The target was a SWIM-type domain-containing protein, or possibly one domain of it. Its site combined an exposed β-strand edge with neighbouring helices bearing hydrophobic and basic side chains.

Target sequence: MYSSLIGKIEKANRYAQEKDRITFTDMSCKFRGENDIHTTELKHGQWHCSCDFFVTWGRCCHTMALEKVLGPMLSEEARVTEFPA

Starting minibinder, 70 residues: NKEELIEILREELKEFFEEIAEKFREIPEIEEARFNAIIRFDDGEKFRAFATLERISKDSFSINVEVEEA

This is the structural model for those sequences.
């Protein structure tokens, strides 16, 4: 009983630290601009952002910043940018 | 039992999201973020986490994490 519970606690602690076992299925983020707020979303491995640059080019500084910060926690479909070393 | 495991995961994931909030602090335009995530165990058990990060100040975020069986 006690030792089995300790093992589960230790496993849970390790899993929370192993970022490759956590996969974001959906996320959204609000970025404040000078005159408005831009909503950036990831759903079903697809990025979207309400900013004009994304509407024009299909990528933007918002989605790329999130890709860089979140890294391996994102699905392979969501990792569309190659960042320099 | 599973309720106890869920509580442990919630606490540990809060620490995990605190690391993300640290990085988000350096991007002052970020006001809020919401996440849905899947946590997978080797024995096939899965849990779903829902996290909300809300900026309180230039240096801090409020973090809420909920965990449930997937």
């Amino acid at each position: 009983m006690y030792s089995s519970l300790i093992g589960k606690i230790e496993k849970a602690n390790r899993y929370a630290q192993e970022k490759d076992r956590i996969t974001f299925t959906d996320m959204s983020c609000k970025f404040r601009g000078e005159n408005d707020i831009h909503t950036t979303e990831l759903k079903h491995g697809q990025w979207h952002c309400s900013c004009d640059f994304f509407v024009t080019w299909g990528r933007c500084c918002h989605t790329m910043a999130l890709e860089k910060v979140l890294g391996p926690m994102l699905s392979e479909e969501a990792r569309v940018t190659e960042f320099p070393a | 039992n599973k309720e106890e495991l869920i509580e442990i995961l919630r606490e540990e994931l809060k620490e995990f999201f605190e690391e993300i909030a640290e990085k988000f602090r350096e991007i002052p335009e970020i006001e809020e973020a919401r996440f849905n995530a899947i946590i997978r165990f080797d024995d096939g058990e899965k849990f779903r986490a829902f996290a909300t990060l809300e900026r309180i100040s230039k240096d801090s975020f409020s973090i809420n994490v909920e965990v449930e069986e997937a």

At the start, the binder's first strand paired with the target's edge strand through backbone hydrogen bonds, from target T23 to K30. The binder's first helix lay alongside, reaching from target I9 and A12 to a hydrophobic patch around F24, L66, V69 and L70. All structures here, and the effect of every sequence change, were computed rather than measured.

The first mutant combined F35L and N36V in the first strand with A70->Q at the C-terminus, and predicted affinity rose. After F35->L, the smaller side chain still met target F24 and M27 but no longer reached L70. N36->V preserved the backbone pairing with target T25 and D26, while binder Q70 made no lasting contact. Valine favours β-strands and may have steadied the paired edge, although no substitution can be credited individually. All three were carried forward.

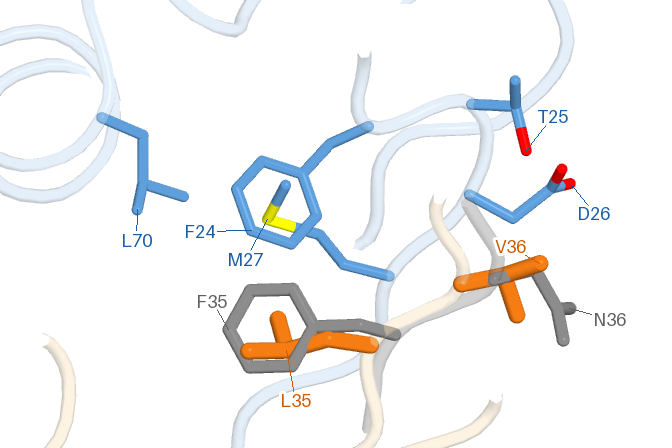
N36->V and F35->L beside target F24, T25, D26, M27 and L70, with old side chains in gray, new ones in orange and target residues in blue. Dashes in these pictures mark polar contacts in a single prediction; the text goes by what most predictions agree on, which may be fewer bonds.

N1->S, at the binder's N-terminus, left computed binding essentially unchanged. Asparagine and serine both only grazed target L5, so there was little to gain or lose, and N1 stayed.

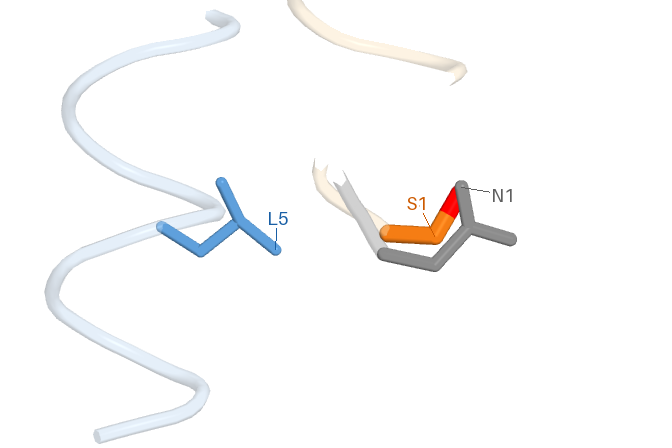
N1->S near target L5.

E32->Y and L35->G in the first strand, with D42->F in the following loop, made predicted affinity fall sharply. The binder could no longer be placed reliably, so its new contacts are unknown. Previously, E32 had lain against target K30, L35 against target F24 and M27, and D42 had formed salt bridges with target K11 and R21. Glycine would remove a hydrophobic side chain and loosen the strand, making it a plausible but unproven cause.

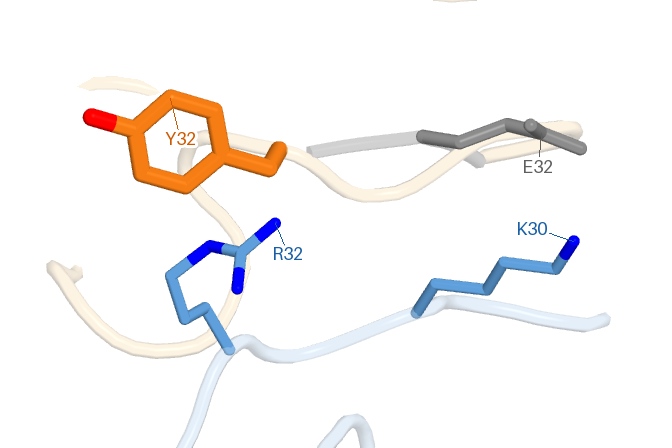
E32->Y near target K30 and R32, with the mutant laid onto the earlier design's pose.

With I27->Y, in the loop after the first helix, the prediction stayed level with the best design so far. Isoleucine had skimmed target F31, A65 and V69, whereas tyrosine settled against A65 and V69. The fuller contact brought no clear advantage and was not retained.

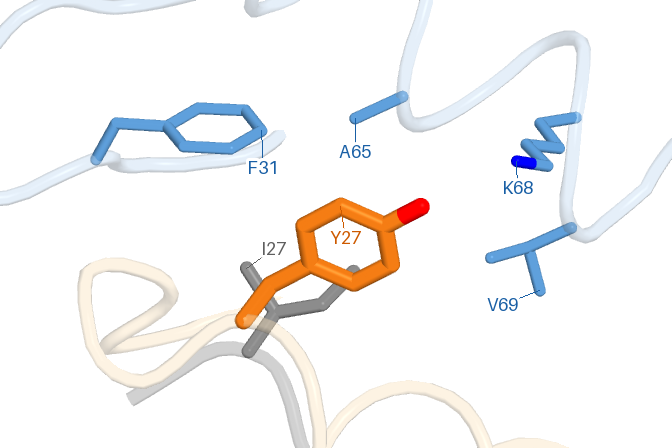
I27->Y among target F31, A65, K68 and V69.

D42->V on its own made little difference to predicted affinity. Valine gave up the salt bridges to target K11 and R21 and the hydrogen bonds to Y15, keeping only a glancing contact with R21. Exposed polar interactions often barely repay the cost of shedding water, which may explain this tolerance. The aspartate was kept.

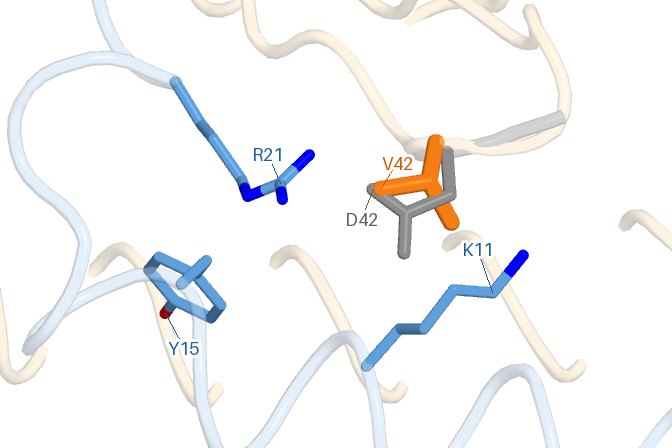
D42->V beside target K11, Y15 and R21.

Computed binding also held steady for R34->K in the first strand. Either residue bonded to target S28 through its backbone, an interaction that does not require a particular basic side chain. R34 remained.

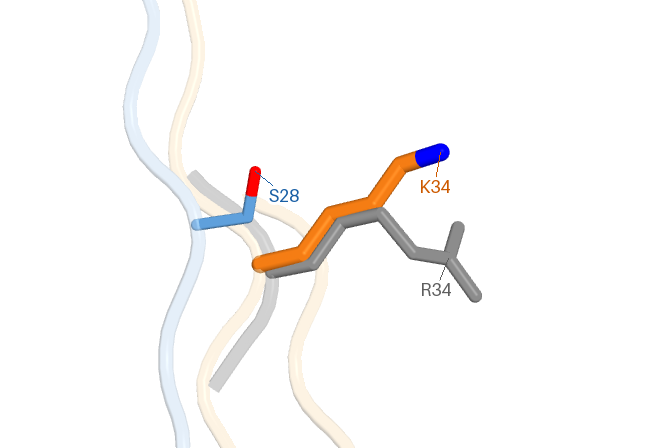
R34->K opposite target S28.

F41->D, at the end of the first strand, was predicted to boost binding. The phenylalanine had rested against target K8, K11, A12 and Y15, of which aspartate kept only Y15. In the binder's helix, however, E4 gained a salt bridge to target K8 and L5 reached target K11, while binder D42, D43 and E45 lost salt bridges to those lysines. Removing the ring may have let the helix settle closer, and an acidic residue should suit this basic neighbourhood. This mutant became the best design so far.

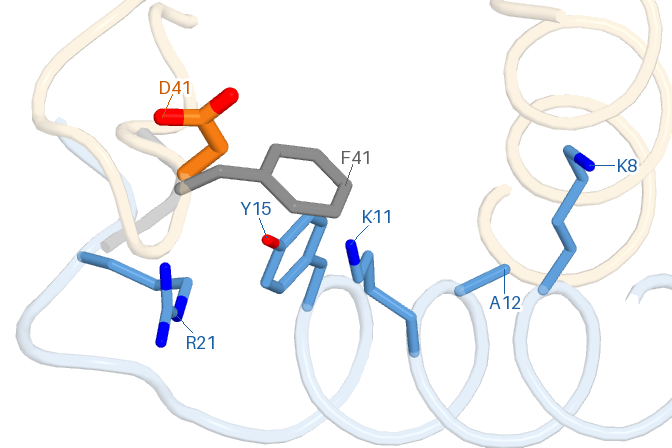
F41->D with target K8, K11, A12, Y15 and R21.

A mutant carrying I27->S in the loop, R40->H in the first strand and F47->W in the second came out behind in the prediction. Serine lost the light contacts of I27. Histidine kept the backbone pairing with target R21 but lost the packing against it and the hydrogen bond to target D20, and tryptophan only brushed target Y15, where phenylalanine had sat snugly. Binder E4 and L5 also let go of target K8 and K11, respectively. The cost could not be assigned to any one substitution.

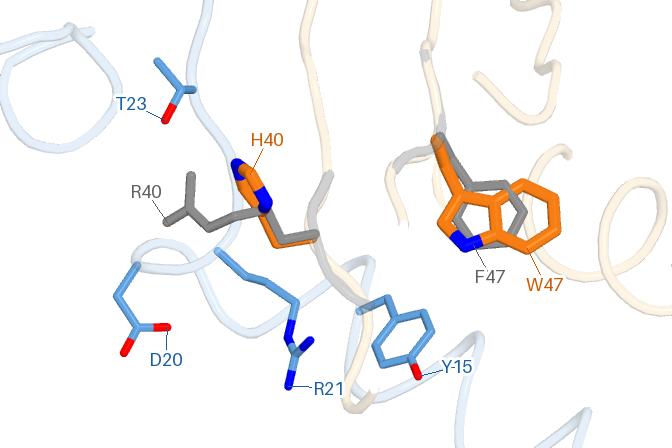
R40->H and F47->W near target Y15, D20, R21 and T23.

R40->W alone neither raised nor lowered predicted affinity appreciably. Tryptophan lost the hydrogen bond to target D20 but maintained both backbone pairing and packing with R21. That suggests the D20 bond was dispensable, though the design kept its arginine.

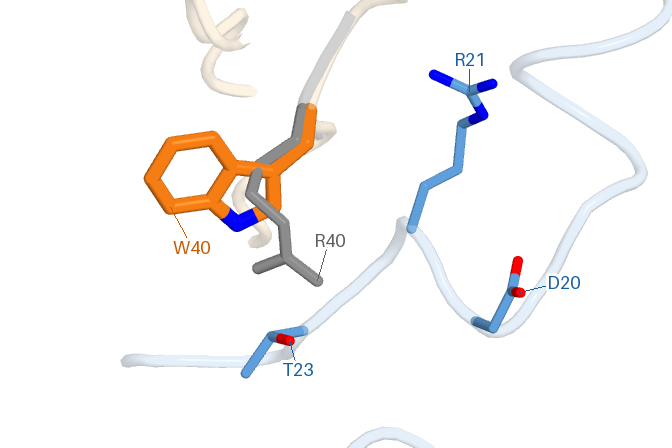
R40->W beside target D20, R21 and T23.

When E32->Y, R34->V and A37->Q were made together along the first strand, computed binding went down steeply. Y32 and V34 held their backbone bonds to target K30 and S28, though the salt bridge to K30 disappeared. Glutamine still touched target F24, as alanine had, but nearby binder R40 lost its pairing with target R21. A longer, polar side chain facing that aromatic ring may have disturbed the strand.

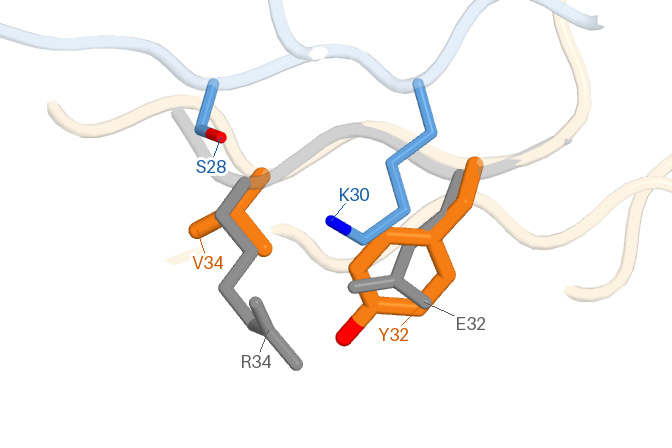
E32->Y and R34->V opposite target S28 and K30.

Predicted affinity decreased with E4->D, E12->R and F17->I, all in the first helix. The shorter aspartate stayed against target K8 without forming the salt bridge. Arginine kept the hydrogen bond to target N13 but lost contact with A12, and isoleucine still met target F24. Binder D42 and F47 also lost interactions with target Y15, so several small losses may have added up.

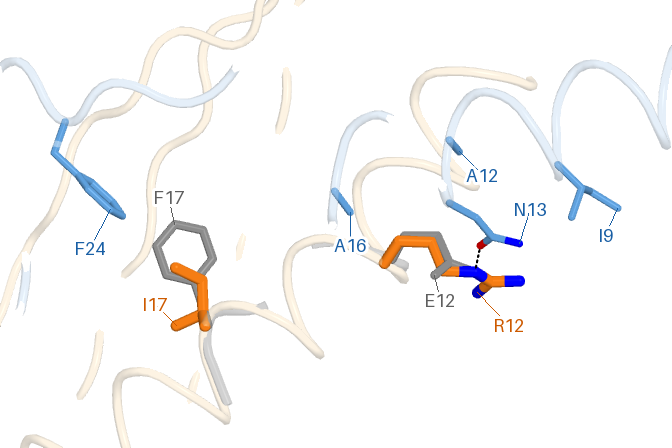
E12->R and F17->I with target I9, A12, N13, A16 and F24.

E19->W in the helix, with R34->N and A37->W in the first strand, was predicted to diminish binding greatly. W19 made no persistent contact where glutamate had grazed target K19, and N34 added a hydrogen bond to target S28. W37 spread beyond target F24 to I22, T23 and M73, while binder E12 and F16 lost contacts with the target's first helix. The bulky ring may have acted as a wedge in a space that suited alanine, although this mutant did not isolate it.

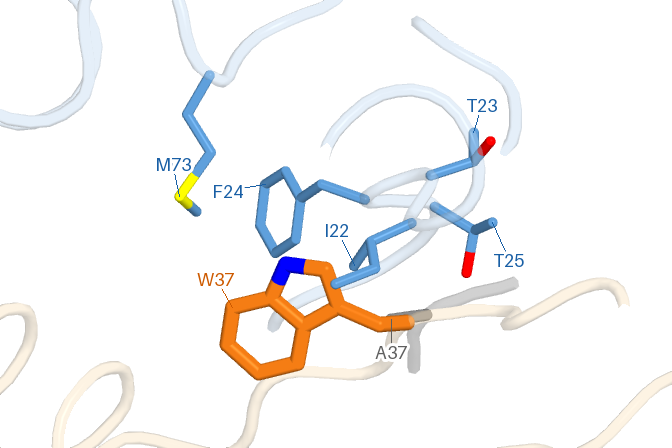
A37->W against target I22, T23, F24, T25 and M73.

The single substitution A37->E came out far behind the best design so far in the prediction. Glutamate contacted target I22 as well as F24, bringing a charge to a hydrophobic surface that had accommodated a methyl group. Binder L5, F16 and D42 each lost an interaction too. Together with the glutamine and tryptophan mutants, this suggests that position 37 needs a small, nonpolar side chain.

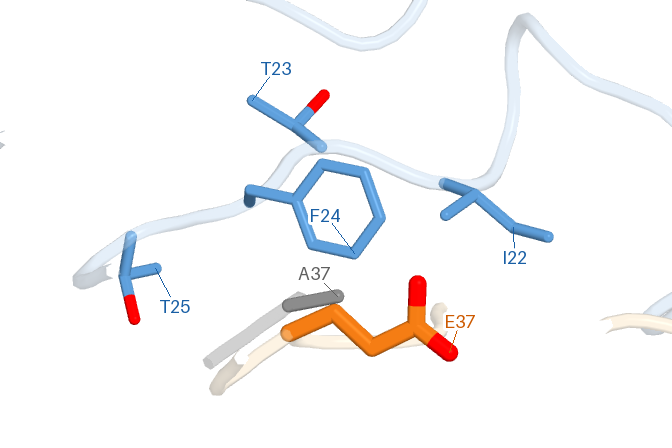
A37->E beside target I22, T23, F24 and T25.

For E12->N and F16->L in the helix plus I39->F in the first strand, predicted affinity fell. Binder F16 had spanned target K19, I22, F24 and M73, but leucine reached only M73. N12 kept the hydrogen bond to target N13 while losing A12, and F39 retained target Y15 and I22 while losing R21. The missing aromatic coverage at position 16 is an appealing explanation, but the other substitutions may have contributed.

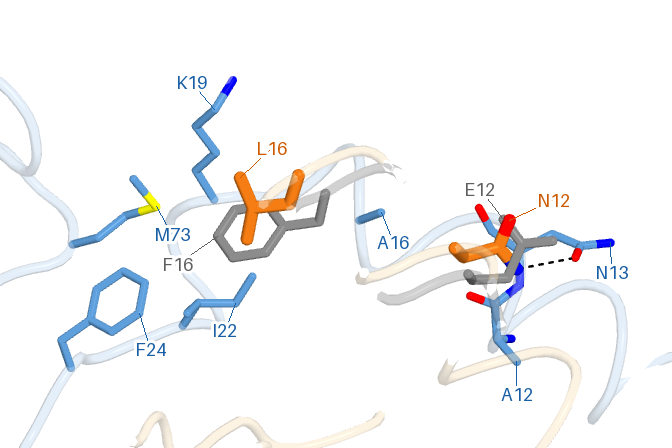
F16->L and E12->N among target A12, N13, A16, K19, I22, F24 and M73.

A33->F, in the first strand, caused a large decrease in predicted affinity. Alanine had lightly touched target S28 and C29, whereas phenylalanine pressed against M27, C29 and L70. Farther away, binder E4 and I8 lost their packing against target K8, and binder E12 against target A12. The ring matched its hydrophobic surroundings chemically, so the likely problem was size, with the binder shifting to make room.

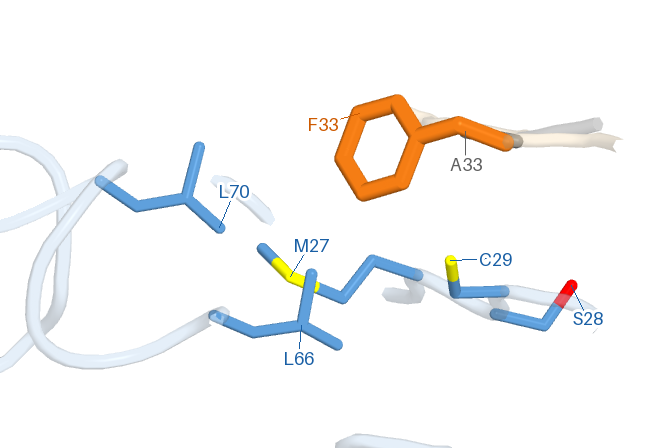
A33->F with target M27, S28, C29, L66 and L70.

Computed binding went down with L5->A, near the start of the helix. Leucine had covered target K8, K11 and A12, while alanine reached only K8, and binder E4 and I8 lost their hold on that lysine. The longer side chain probably anchored this end of the helix against the aliphatic stems of the target's lysines.

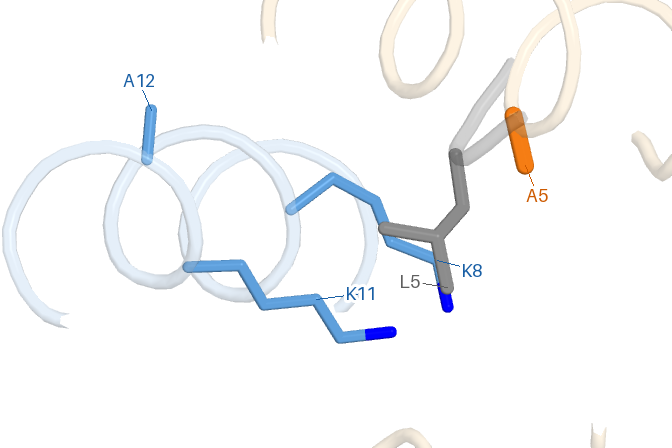
L5->A beside target K8, K11 and A12.

E29->M, in the loop before the first strand, left predicted affinity about where it was. Methionine kept the backbone hydrogen bond to target R32 but lost contact with F31, while binder I27 moved against target A65. The side chain at position 29 seemed to matter little, and the substitution was not adopted.

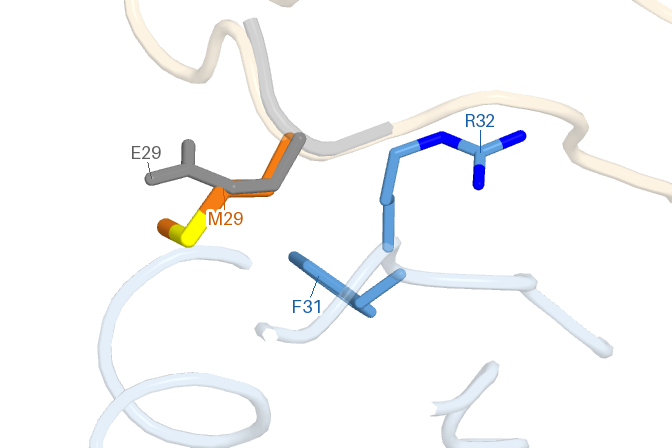
E29->M near target F31 and R32.

The best design overall carried F35->L, N36->V, F41->D and A70->Q, and it came out far ahead of the starting design in the prediction, with a confidently modelled interface.

Final sequence: NKEELIEILREELKEFFEEIAEKFREIPEIEEARLVAIIRDDDGEKFRAFATLERISKDSFSINVEVEEQ

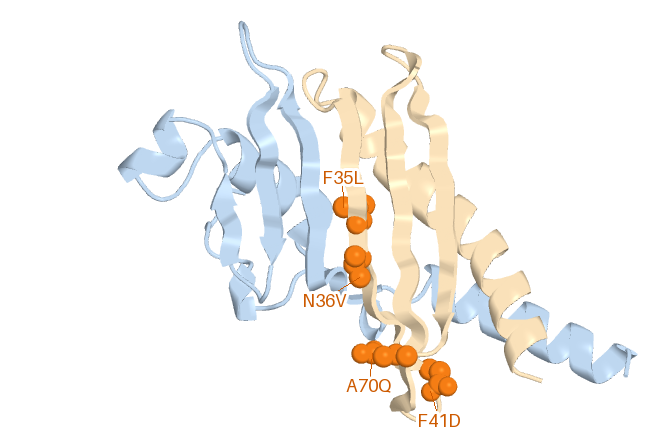
The final complex, with the target in pale blue, the binder in pale orange and side chains that differ from the start as orange spheres.

For this target, the predictions favoured a binder strand paired along the edge from target R21 to R32, with a helix covering the adjacent hydrophobic surface. The clearest preference was for alanine at binder positions 33 and 37, where every larger replacement came with a steep predicted loss. Between them, hydrophobic L35 and strand-forming V36 were favoured as part of a combined change, and glycine at 35 looked risky. On the binder's helix, position 5 preferred leucine's reach to alanine's. Acidic E4 and E12 and aromatic F16 and F17 also appeared worth keeping, as did I39 in the strand, though that evidence came only from combined substitutions.

Near target Y15 and its basic neighbours, the predictions favoured a small acidic residue over phenylalanine at binder position 41. Binder positions 1, 27, 29, 34, 40 and 42 tolerated the single substitutions tried, without predicted gain. The main things to avoid were bulk or charge where the strand's alanines face the target, even when they add local contacts, and trimming the hydrophobic side chains that seat the helix.